# Antibody substitutions against a Lactobacillales DUF956 protein

The surface covered by this antibody Fv ran across several strands of the target, a DUF956 domain-containing protein from Lactobacillales, and extended onto neighbouring helices and loops. It presented a mixture of acidic, basic and nonpolar side chains. All structures were computed, and whether a substitution strengthened, weakened or preserved binding was likewise judged by computation, without measurement.

Target sequence: MTEQLNSQVEYMIRANSFYNPLIPKAGIFLVGDKGIEFMAKSGTGFIQIPWTSIEQVRVQLFFGGRYVRGFFIDTDEDDSLEFVISDGKACLRAMRRHLAREKFSAIEESFQLFFRKGNQNNPT

Starting antibody: VH: EVQLVQSGAEVKKPGASVKVSCKASGYTFTKHWLHWVRQAPGQGLEWIGGIFPPIGNTIYRRKFQGRVTMTADTSTSTVYMELSSLRSEDTAVYYCARIETDDSNYWGQGTLVTVSS VL: DVQVTQSPSSLSASVGDRVTITCRSSQSYLGGFLHNSLSWYLHKPGKAPQLLIYEASNRASGVPDRFSGSGSGTDFTLTISSLQPEDFATYYCMQNILQILTFGQGTKVEIK

Predicted starting complex, target first:
């Protein structure tokens, strides 16, 4: 078992991890005192990202910025980890307490790209 | 001392492209966004886009999407902005700037681009 | 697209006057959770823009205390308590949301 990163959990939300971009893993995204943790619903996936390891949070925006789908977390070890969050705005507020504003940037997604990547049931 | 030094003035014909450079010094080039802002004669300030040099992430104002390309060369600490399909209304002074959310705010000297028909 | 609207577009004033410039942003639903950064700039012809106020209300280093900023969310105000000869310039608000920068159209402050 991986040692727990956070001693204080400040926020948690249902999310999907796209560590394997073809097979998203449903689970819980946690924001805590030391960083981010993702725990897969299956109990076999676990991601830990210290705040100090995060270089950029690239925020996926749709509909002129009205919808936050999720984000990519770019780390200092050249990882880029995609998460889709059930309440993206609330999750970003939680993370913003630990990361400077300069670490957040926008990605504006097309309608077609959104439906291909977003675990939506809508056909494209 | 943070400095942003831009390439010299350009004169172009409509339909051509222009590439303006911005050489950065006095800070860690790979840790900060750089932005491009222009001002046409008698007009206000207009943001064009920005780049995060270490991974080359770019964000462009929608008006310029498809006509602008920003690139970075980390070996020379230089950002480039290329604007294609130039029109007379693209005549402006173009600035590169490092704009933070605190009081850290640094601007290049500006580059006049003139598009004459 | 974020829209940022300044008012007025221009004004005439005398040295010693109190000047108030307002800025309204169309982006209300992102501003509260991504730490909407609203700045005020002074711009004179032939010079790069000069930062006056950052994060809505903080004076930049070296900016005189006659300049003050206030507001949050979508409505912001720059106040010059006693206009000086060097303050005749064009003023811009600028909103930074997720590295997307939006300038207001500017307010030209002219000598009466």
């Amino acid at each position: 078992m991986t040692e727990q990163l956070n001693s204080q959990v400040e926020y948690m939300i249902r999310a999907n991890s796209f560590y394997n971009p073809l097979i998203p893993k449903a689970g819980i995204f946690l924001v805590g005192d030391k960083g981010i943790e993702f725990m897969a619903k299956s109990g076999t996936g676990f991601i830990q990202i210290p705040w100090t390891s995060i270089e950029q949070v690239r925020v996926q925006l749709f509909f002129g910025g009205r919808y936050v789908r999720g984000f990519f977390i770019d780390t200092d070890e050249d990882d880029s980890l995609e998460f889709v969050i059930s309440d993206g705005k609330a999750c970003l507020r939680a993370m913003r307490r630990h990361l400077a504003r300069e670490k957040f940037s926008a990605i504006e997604e097309s309608f077609q790209l959104f439906f291909r990547k977003g675990n939506q049931n809508n056909p494209t | 001392e943070v400095q942003l030094v831009q390439s010299g003035a350009e004169v172009k014909k409509p339909g051509a492209s222009v590439k303006v450079s911005c050489k950065a010094s006095g800070y860690t080039f790979t840790k900060h966004w750089l932005h491009w802002v222009r001002q046409a004669p008698g007009q206000g300030l207009e943001w064009i886009g920005g780049i995060f040099p270490p991974i080359g992430n770019t964000i462009y104002r929608r008006k310029f999407q498809g006509r602008v390309t920003m690139t970075a060369d980390t070996s020379t600490s230089t950002v480039y902005m290329e604007l294609s399909s130039l029109r007379s209304e693209d005549t402006a002074v173009y600035y590169c700037a490092r704009i933070e959310t605190d009081d850290s705010n640094y601007w290049g000297q500006g580059t006049l681009v003139t598009v004459s028909s | 697209d974020v829209q940022v609207t300044q008012s007025p577009s221009s004004l005439s004033a005398s040295v010693g006057d109190r000047v108030t410039i307002t800025c309204r942003s169309s982006q209300s639903y992102l501003g509260g959770f991504l730490h909407n950064s609203l700045s005020w700039y002074l711009h004179k012809p032939g010079k790069a823009p000069q930062l006056l106020i950052y994060e809505a209300s903080n004076r930049a280093s070296g900016v005189p205390d006659r300049f003050s900023g206030s507001g949050s969310g979508t409505d912001f105000t720059l106040t010059i308590s006693s206009l000086q000869p060097e303050d005749f310039a064009t003023y811009y608000c600028m909103q930074n949301i997720l590295q997307i920068l939006t300038f207001g159209q500017g307010t030209k402050v002219e000598i009466k």

Antibody residues are marked HC (heavy chain) or LC (light chain), and unmarked residues belong to the target. Numbering is sequential along each chain and follows no antibody scheme. Each step was compared with the parent sequence, meaning the best design up to that point.

## CDR-L1 and CDR-H3

Step 1 tested LC Y29L, and the variant was predicted to bind the target far worse. In the parent sequence, LC Tyr29 of CDR-L1 lay against Gly65 and Arg66, where a target loop met a strand. The leucine variant could not be placed reliably on the target. A flat ring can rest on the backbone exposed at a glycine, and a shorter, branched side chain probably could not reproduce that fit. Tyrosine was kept.

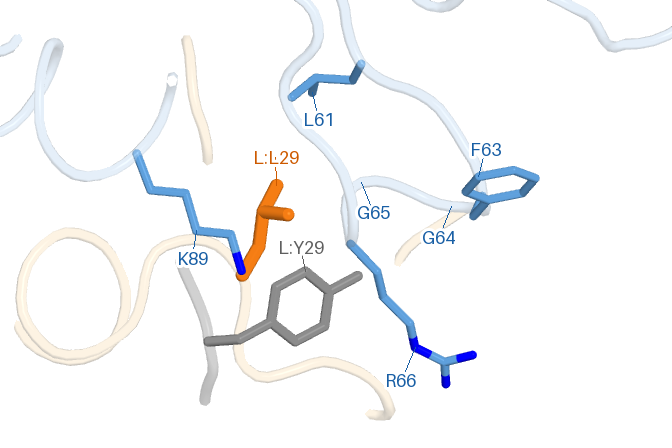
LC Y29L near Gly64, Gly65 and Arg66, with the old side chain in gray, the new one in orange and target residues in blue. The close-ups each come from a single predicted structure, whose polar contacts are dashed; the description keeps to bonds found in a majority of the models.

Step 2 made the substitution HC T101S, and the computed outcome was an improvement in binding. HC Thr101 in CDR-H3 had packed against Arg101 and Glu102, with hydrogen bonding to Glu102 that included a backbone interaction. Serine preserved the hydrogen bonding and the contact with Arg101 but no longer packed against Glu102. This suggested that the hydroxyl was the useful part and that threonine's methyl group crowded a polar site. The serine entered the parent sequence.

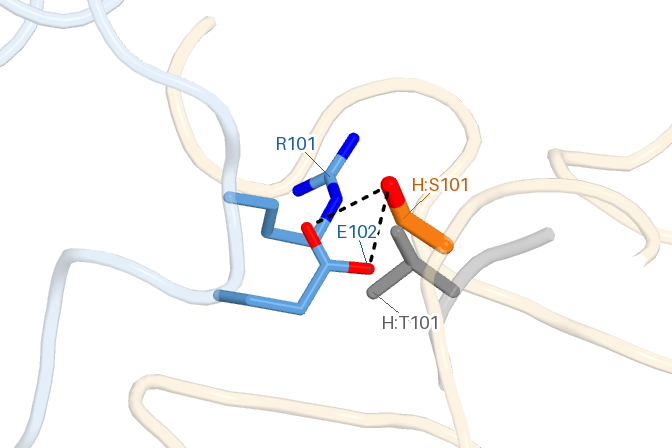
HC T101S with target residues Arg101 and Glu102.

In step 3, introducing LC L30H sharply decreased the predicted affinity. LC Leu30 in CDR-L1 had rested against Lys89, whereas the histidine variant had no dependable binding geometry. The long hydrocarbon stem of a lysine makes a reasonable partner for leucine, and a rigid, polar imidazole may have suited this spot poorly. Leucine stayed.

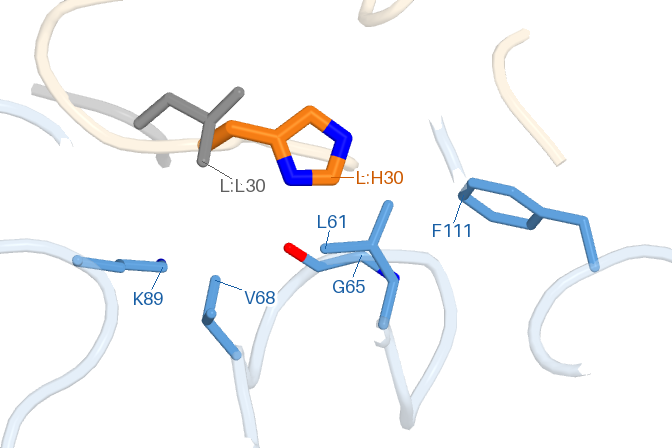
LC L30H among Leu61, Gly65, Val68 and Lys89 of the target.

For the LC F33L variant of step 4, the prediction was about the same binding as before. LC Phe33 in CDR-L1 had covered Leu92, Arg93 and Arg96 on a target helix, while leucine only grazed Leu92 and Arg96. Elsewhere, HC Phe52 gained packing against target Glu55. Either that gain offset the loss or the ring had contributed little. The parent sequence was left as it was.

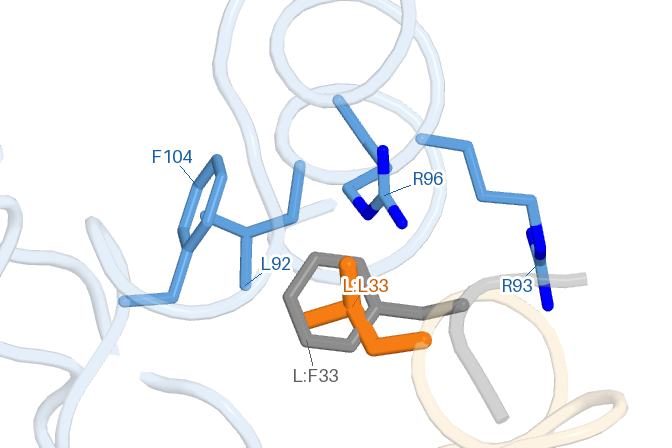
LC F33L beside target residues Leu92, Arg93 and Arg96.

## CDR-H1, CDR-L1 and CDR-H2 beside charged target residues

Step 5 brought HC K31R into CDR-H1, and modelled binding declined. In this parent sequence HC Lys31 only brushed target Glu55, and arginine held no lasting contact with the target at all. New packing between HC Ile59 and Ser105 did not rescue the variant. Positive charge alone was apparently insufficient here, although the loss of so faint a contact explained the decline only in part. Lysine was retained.

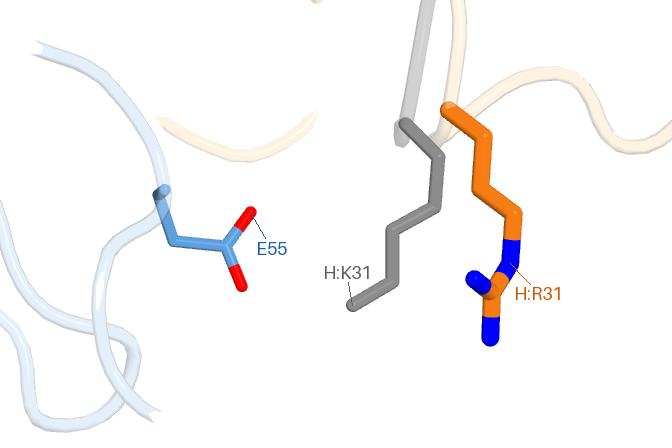
HC K31R and the target's Glu55.

Introducing LC H35P in step 6 increased the predicted affinity. LC His35 in CDR-L1 had made only a glancing contact with Arg101; with proline, the position formed a backbone hydrogen bond to that residue. The antibody also shifted on the target, and LC Tyr29 lost a contact with Lys89. Proline restricts backbone rotation, so it may have held the loop in a shape that offered a carbonyl to the arginine. The substitution was carried forward alongside HC T101S.

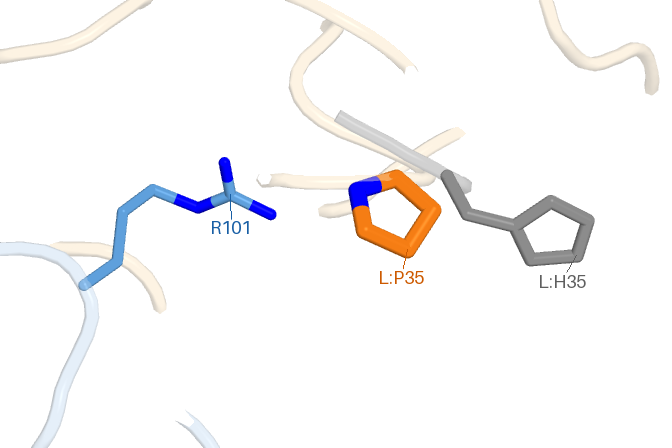
LC H35P and the target's Arg101.

Step 7 gave the HC K31Y variant, which was expected to bind the target worse. In the updated parent sequence, HC Lys31 formed a salt bridge with target Glu55. Tyrosine removed the charge and found no stable contact in exchange. Taken with the arginine result, this suggested that the position needed both the charge and the particular shape of lysine, which again stayed.

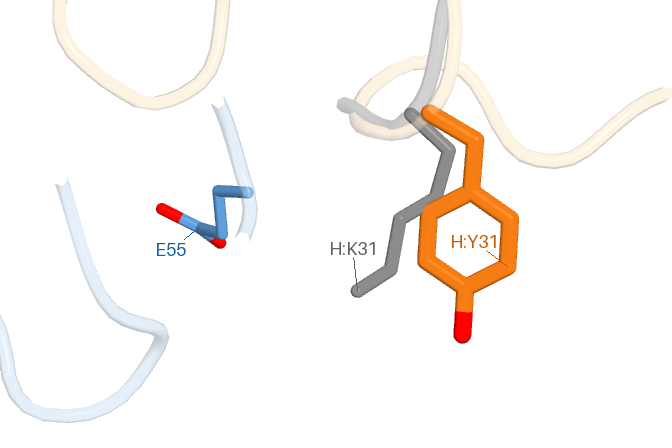
HC K31Y shown with target residue Glu55.

In step 8 the substitution was LC L34E, and the outcome was a steep decline in computed binding. LC Leu34 in CDR-L1 had packed against Arg96 and made a backbone hydrogen bond to Arg101. Glutamate might seem a natural partner for these arginines, yet no credible complex emerged for the variant. The leucine probably occupied a partly buried spot, where stripping water from a carboxylate would be costly. It remained in the parent sequence.

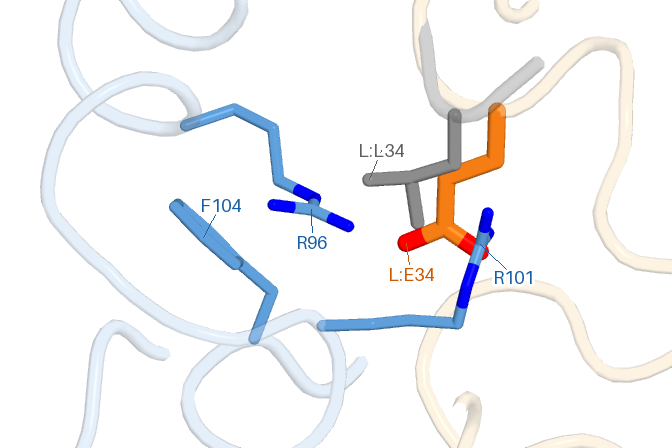
LC L34E laid onto the parent's pose, with target residues Arg96, Arg101 and Phe104.

Introducing HC N57D in step 9 lowered the predicted affinity. HC Asn57 in CDR-H2 had lightly touched Arg58 and Asp74. Aspartate gained a hydrogen bond to Gln56 but brought a negative charge close to Asp74. Because asparagine and aspartate are nearly the same shape, repulsion was the likeliest cause, apparently outweighing the new bond. The substitution was dropped.

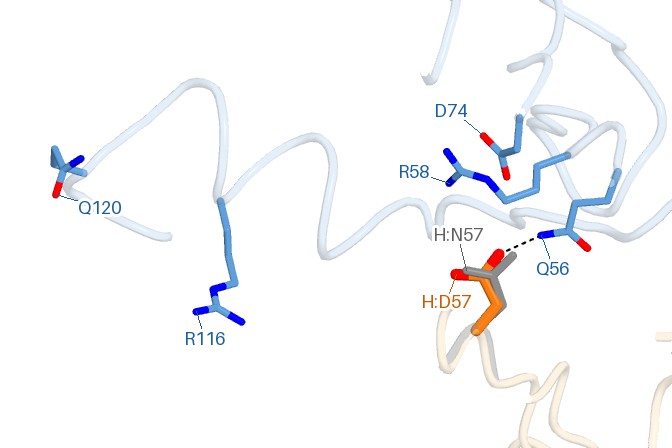
HC N57D near Gln56, Arg58 and Asp74 of the target.

## CDR-L3 along the target's strands

Step 10 produced LC L98Y, a variant predicted to bind far worse. LC Leu98 in CDR-L3 had nestled among Val59, Leu61, Phe104, Ser105 and Ala106, with its main chain hydrogen-bonded to that of Ala106. With tyrosine, the antibody's placement became uncertain. The larger, hydroxyl-bearing ring probably did not fit this mostly nonpolar pocket and may have disturbed the main-chain pairing as well. Leucine was kept.

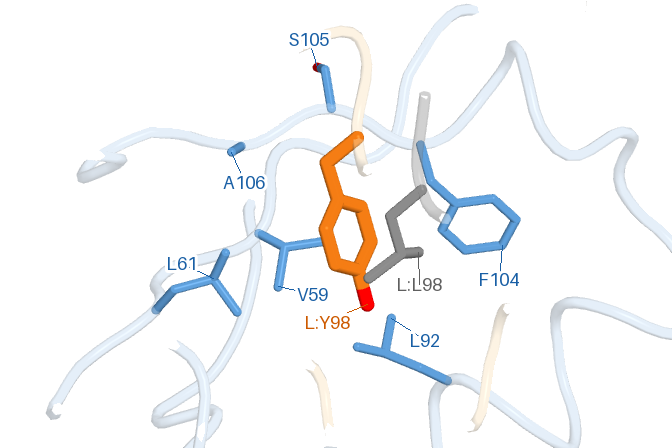
LC L98Y among target residues Val59, Leu61, Phe104, Ser105 and Ala106.

Step 11 changed the next residue, LC Q99P, and modelled binding fell heavily. LC Gln99 had lain against Ser105, and the proline variant yielded no trustworthy arrangement from which to read contacts. Proline lacks an amide hydrogen and allows few backbone angles, so it may have distorted the loop right beside LC Leu98. The rigidity that seemed to suit LC position 35 did not help here, and the variant was set aside.

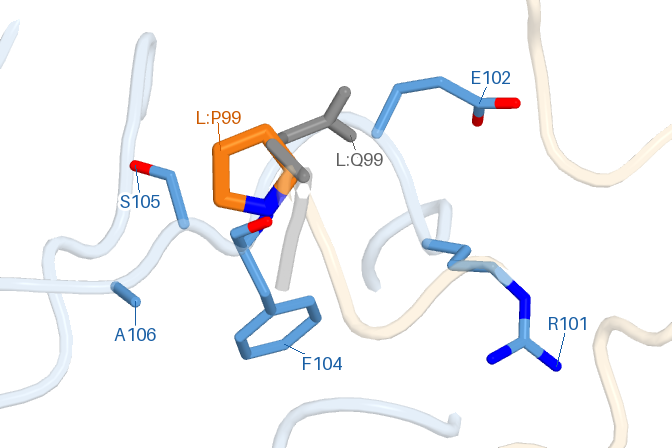
LC Q99P laid onto the parent's pose, with Glu102, Phe104, Ser105 and Ala106 of the target.

Introducing LC I100L in step 12 left the predicted affinity essentially unchanged. LC Ile100 had only skimmed Ala106, whereas leucine packed against it, and LC Asn96 gained contact with Arg101. The added contacts brought no clear benefit, suggesting that either aliphatic shape was adequate. The parent sequence kept isoleucine.

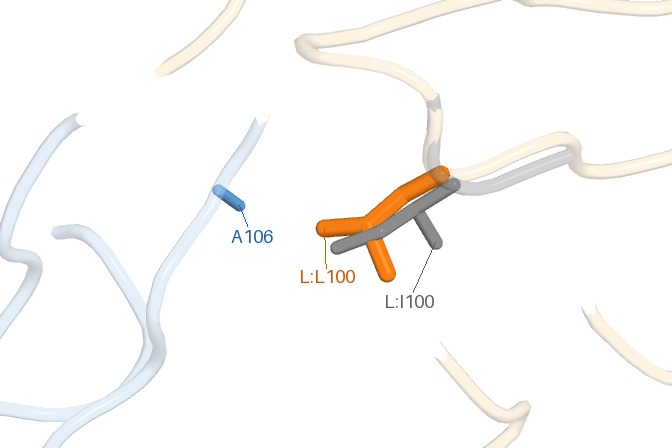
LC I100L next to the target's Ala106.

## Around the target's Arg93, Glu102 and Glu55

As for the LC F33E variant of step 13, it was computed to bind about as well as the parent sequence. LC Phe33, which by then packed against Leu92, gave way to a glutamate that formed a salt bridge with Arg93, and the antibody's position shifted. A charge pair appeared to stand in for nonpolar packing. Since leucine had also been neutral, this position seemed much more tolerant than its neighbour LC Leu34. Phenylalanine stayed.

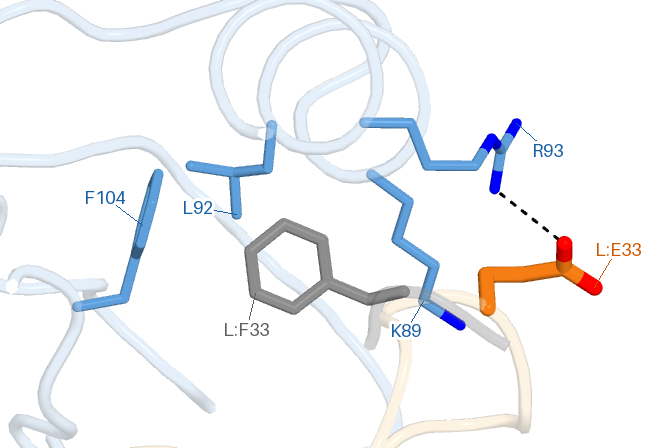
LC F33E with target residues Lys89, Leu92 and Arg93.

Step 14 made the substitution LC Q99N in CDR-L3, and the predicted outcome was improved binding. Where glutamine had leaned on Ser105, asparagine hydrogen-bonded to the backbone of Glu102 and Phe104. LC Asn96 also gained packing against Arg101, but that contact had appeared in step 12 without benefit. The likelier explanation was that the shorter side chain set its amide at a good distance from the target's main chain, an interaction proline could not offer. Asparagine joined the parent sequence.

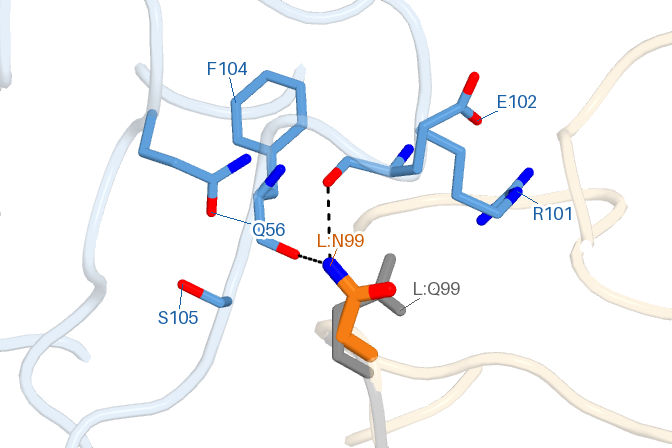
LC Q99N near Glu102, Phe104 and Ser105 of the target.

Introducing HC P54K in step 15 raised the modelled affinity. HC Pro54 in CDR-H2 had made no persistent contact with the target. Lysine packed against target Glu55 and formed a salt bridge with it, while the adjacent HC Ile55 gained packing against Asp74. A long, positive side chain plausibly suited this acidic patch, and removing proline may also have let the loop settle closer. The substitution was kept.

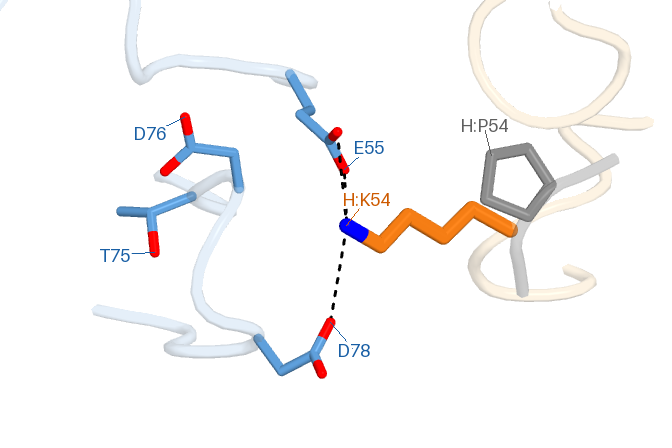
HC P54K with target residues Glu55, Asp76 and Asp78.

## The whole interface

The best design carried HC P54K+T101S and LC H35P+Q99N. It was predicted to bind far better than the starting antibody, and its interface was modelled with confidence.

Final antibody: VH: EVQLVQSGAEVKKPGASVKVSCKASGYTFTKHWLHWVRQAPGQGLEWIGGIFPKIGNTIYRRKFQGRVTMTADTSTSTVYMELSSLRSEDTAVYYCARIESDDSNYWGQGTLVTVSS VL: DVQVTQSPSSLSASVGDRVTITCRSSQSYLGGFLPNSLSWYLHKPGKAPQLLIYEASNRASGVPDRFSGSGSGTDFTLTISSLQPEDFATYYCMQNILNILTFGQGTKVEIK

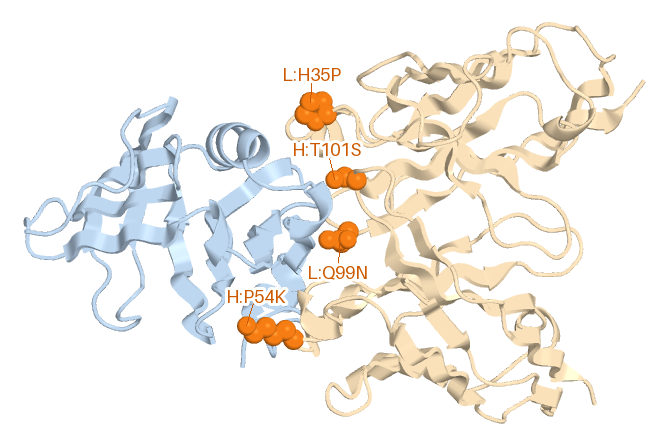
The final complex, with the target in pale blue, the antibody in pale orange and the side chains that differ from the start as orange spheres.

The predictions favored a binder anchored by well-fitted light-chain side chains: LC Leu98 in the pocket around Val59, Leu61 and Phe104, the ring of LC Tyr29 over Gly65 and Arg66, LC Leu30 beside it, and LC Leu34 against Arg96. Around Arg101 and Glu102 they favored compact residues placed for hydrogen bonding, namely HC Ser101, LC Asn99 and, through its backbone, LC Pro35. HC Trp33 against Gln56, Glu102 and Ser105, and LC Glu55 paired with Arg96 and Arg101, also belonged to the modelled interface but were never varied.

Near the target's Glu55, the predictions preferred lysine at HC position 54. They also preferred lysine to arginine or tyrosine at HC position 31, although its salt bridge was not among the final contacts. LC positions 33 and 100 accepted the alternatives tried. The choices to avoid, on these predictions, were a negative charge beside Asp74, a bulky ring at LC position 98, proline at LC position 99, leucine in place of LC Tyr29, and polar or charged replacements for the CDR-L1 leucines.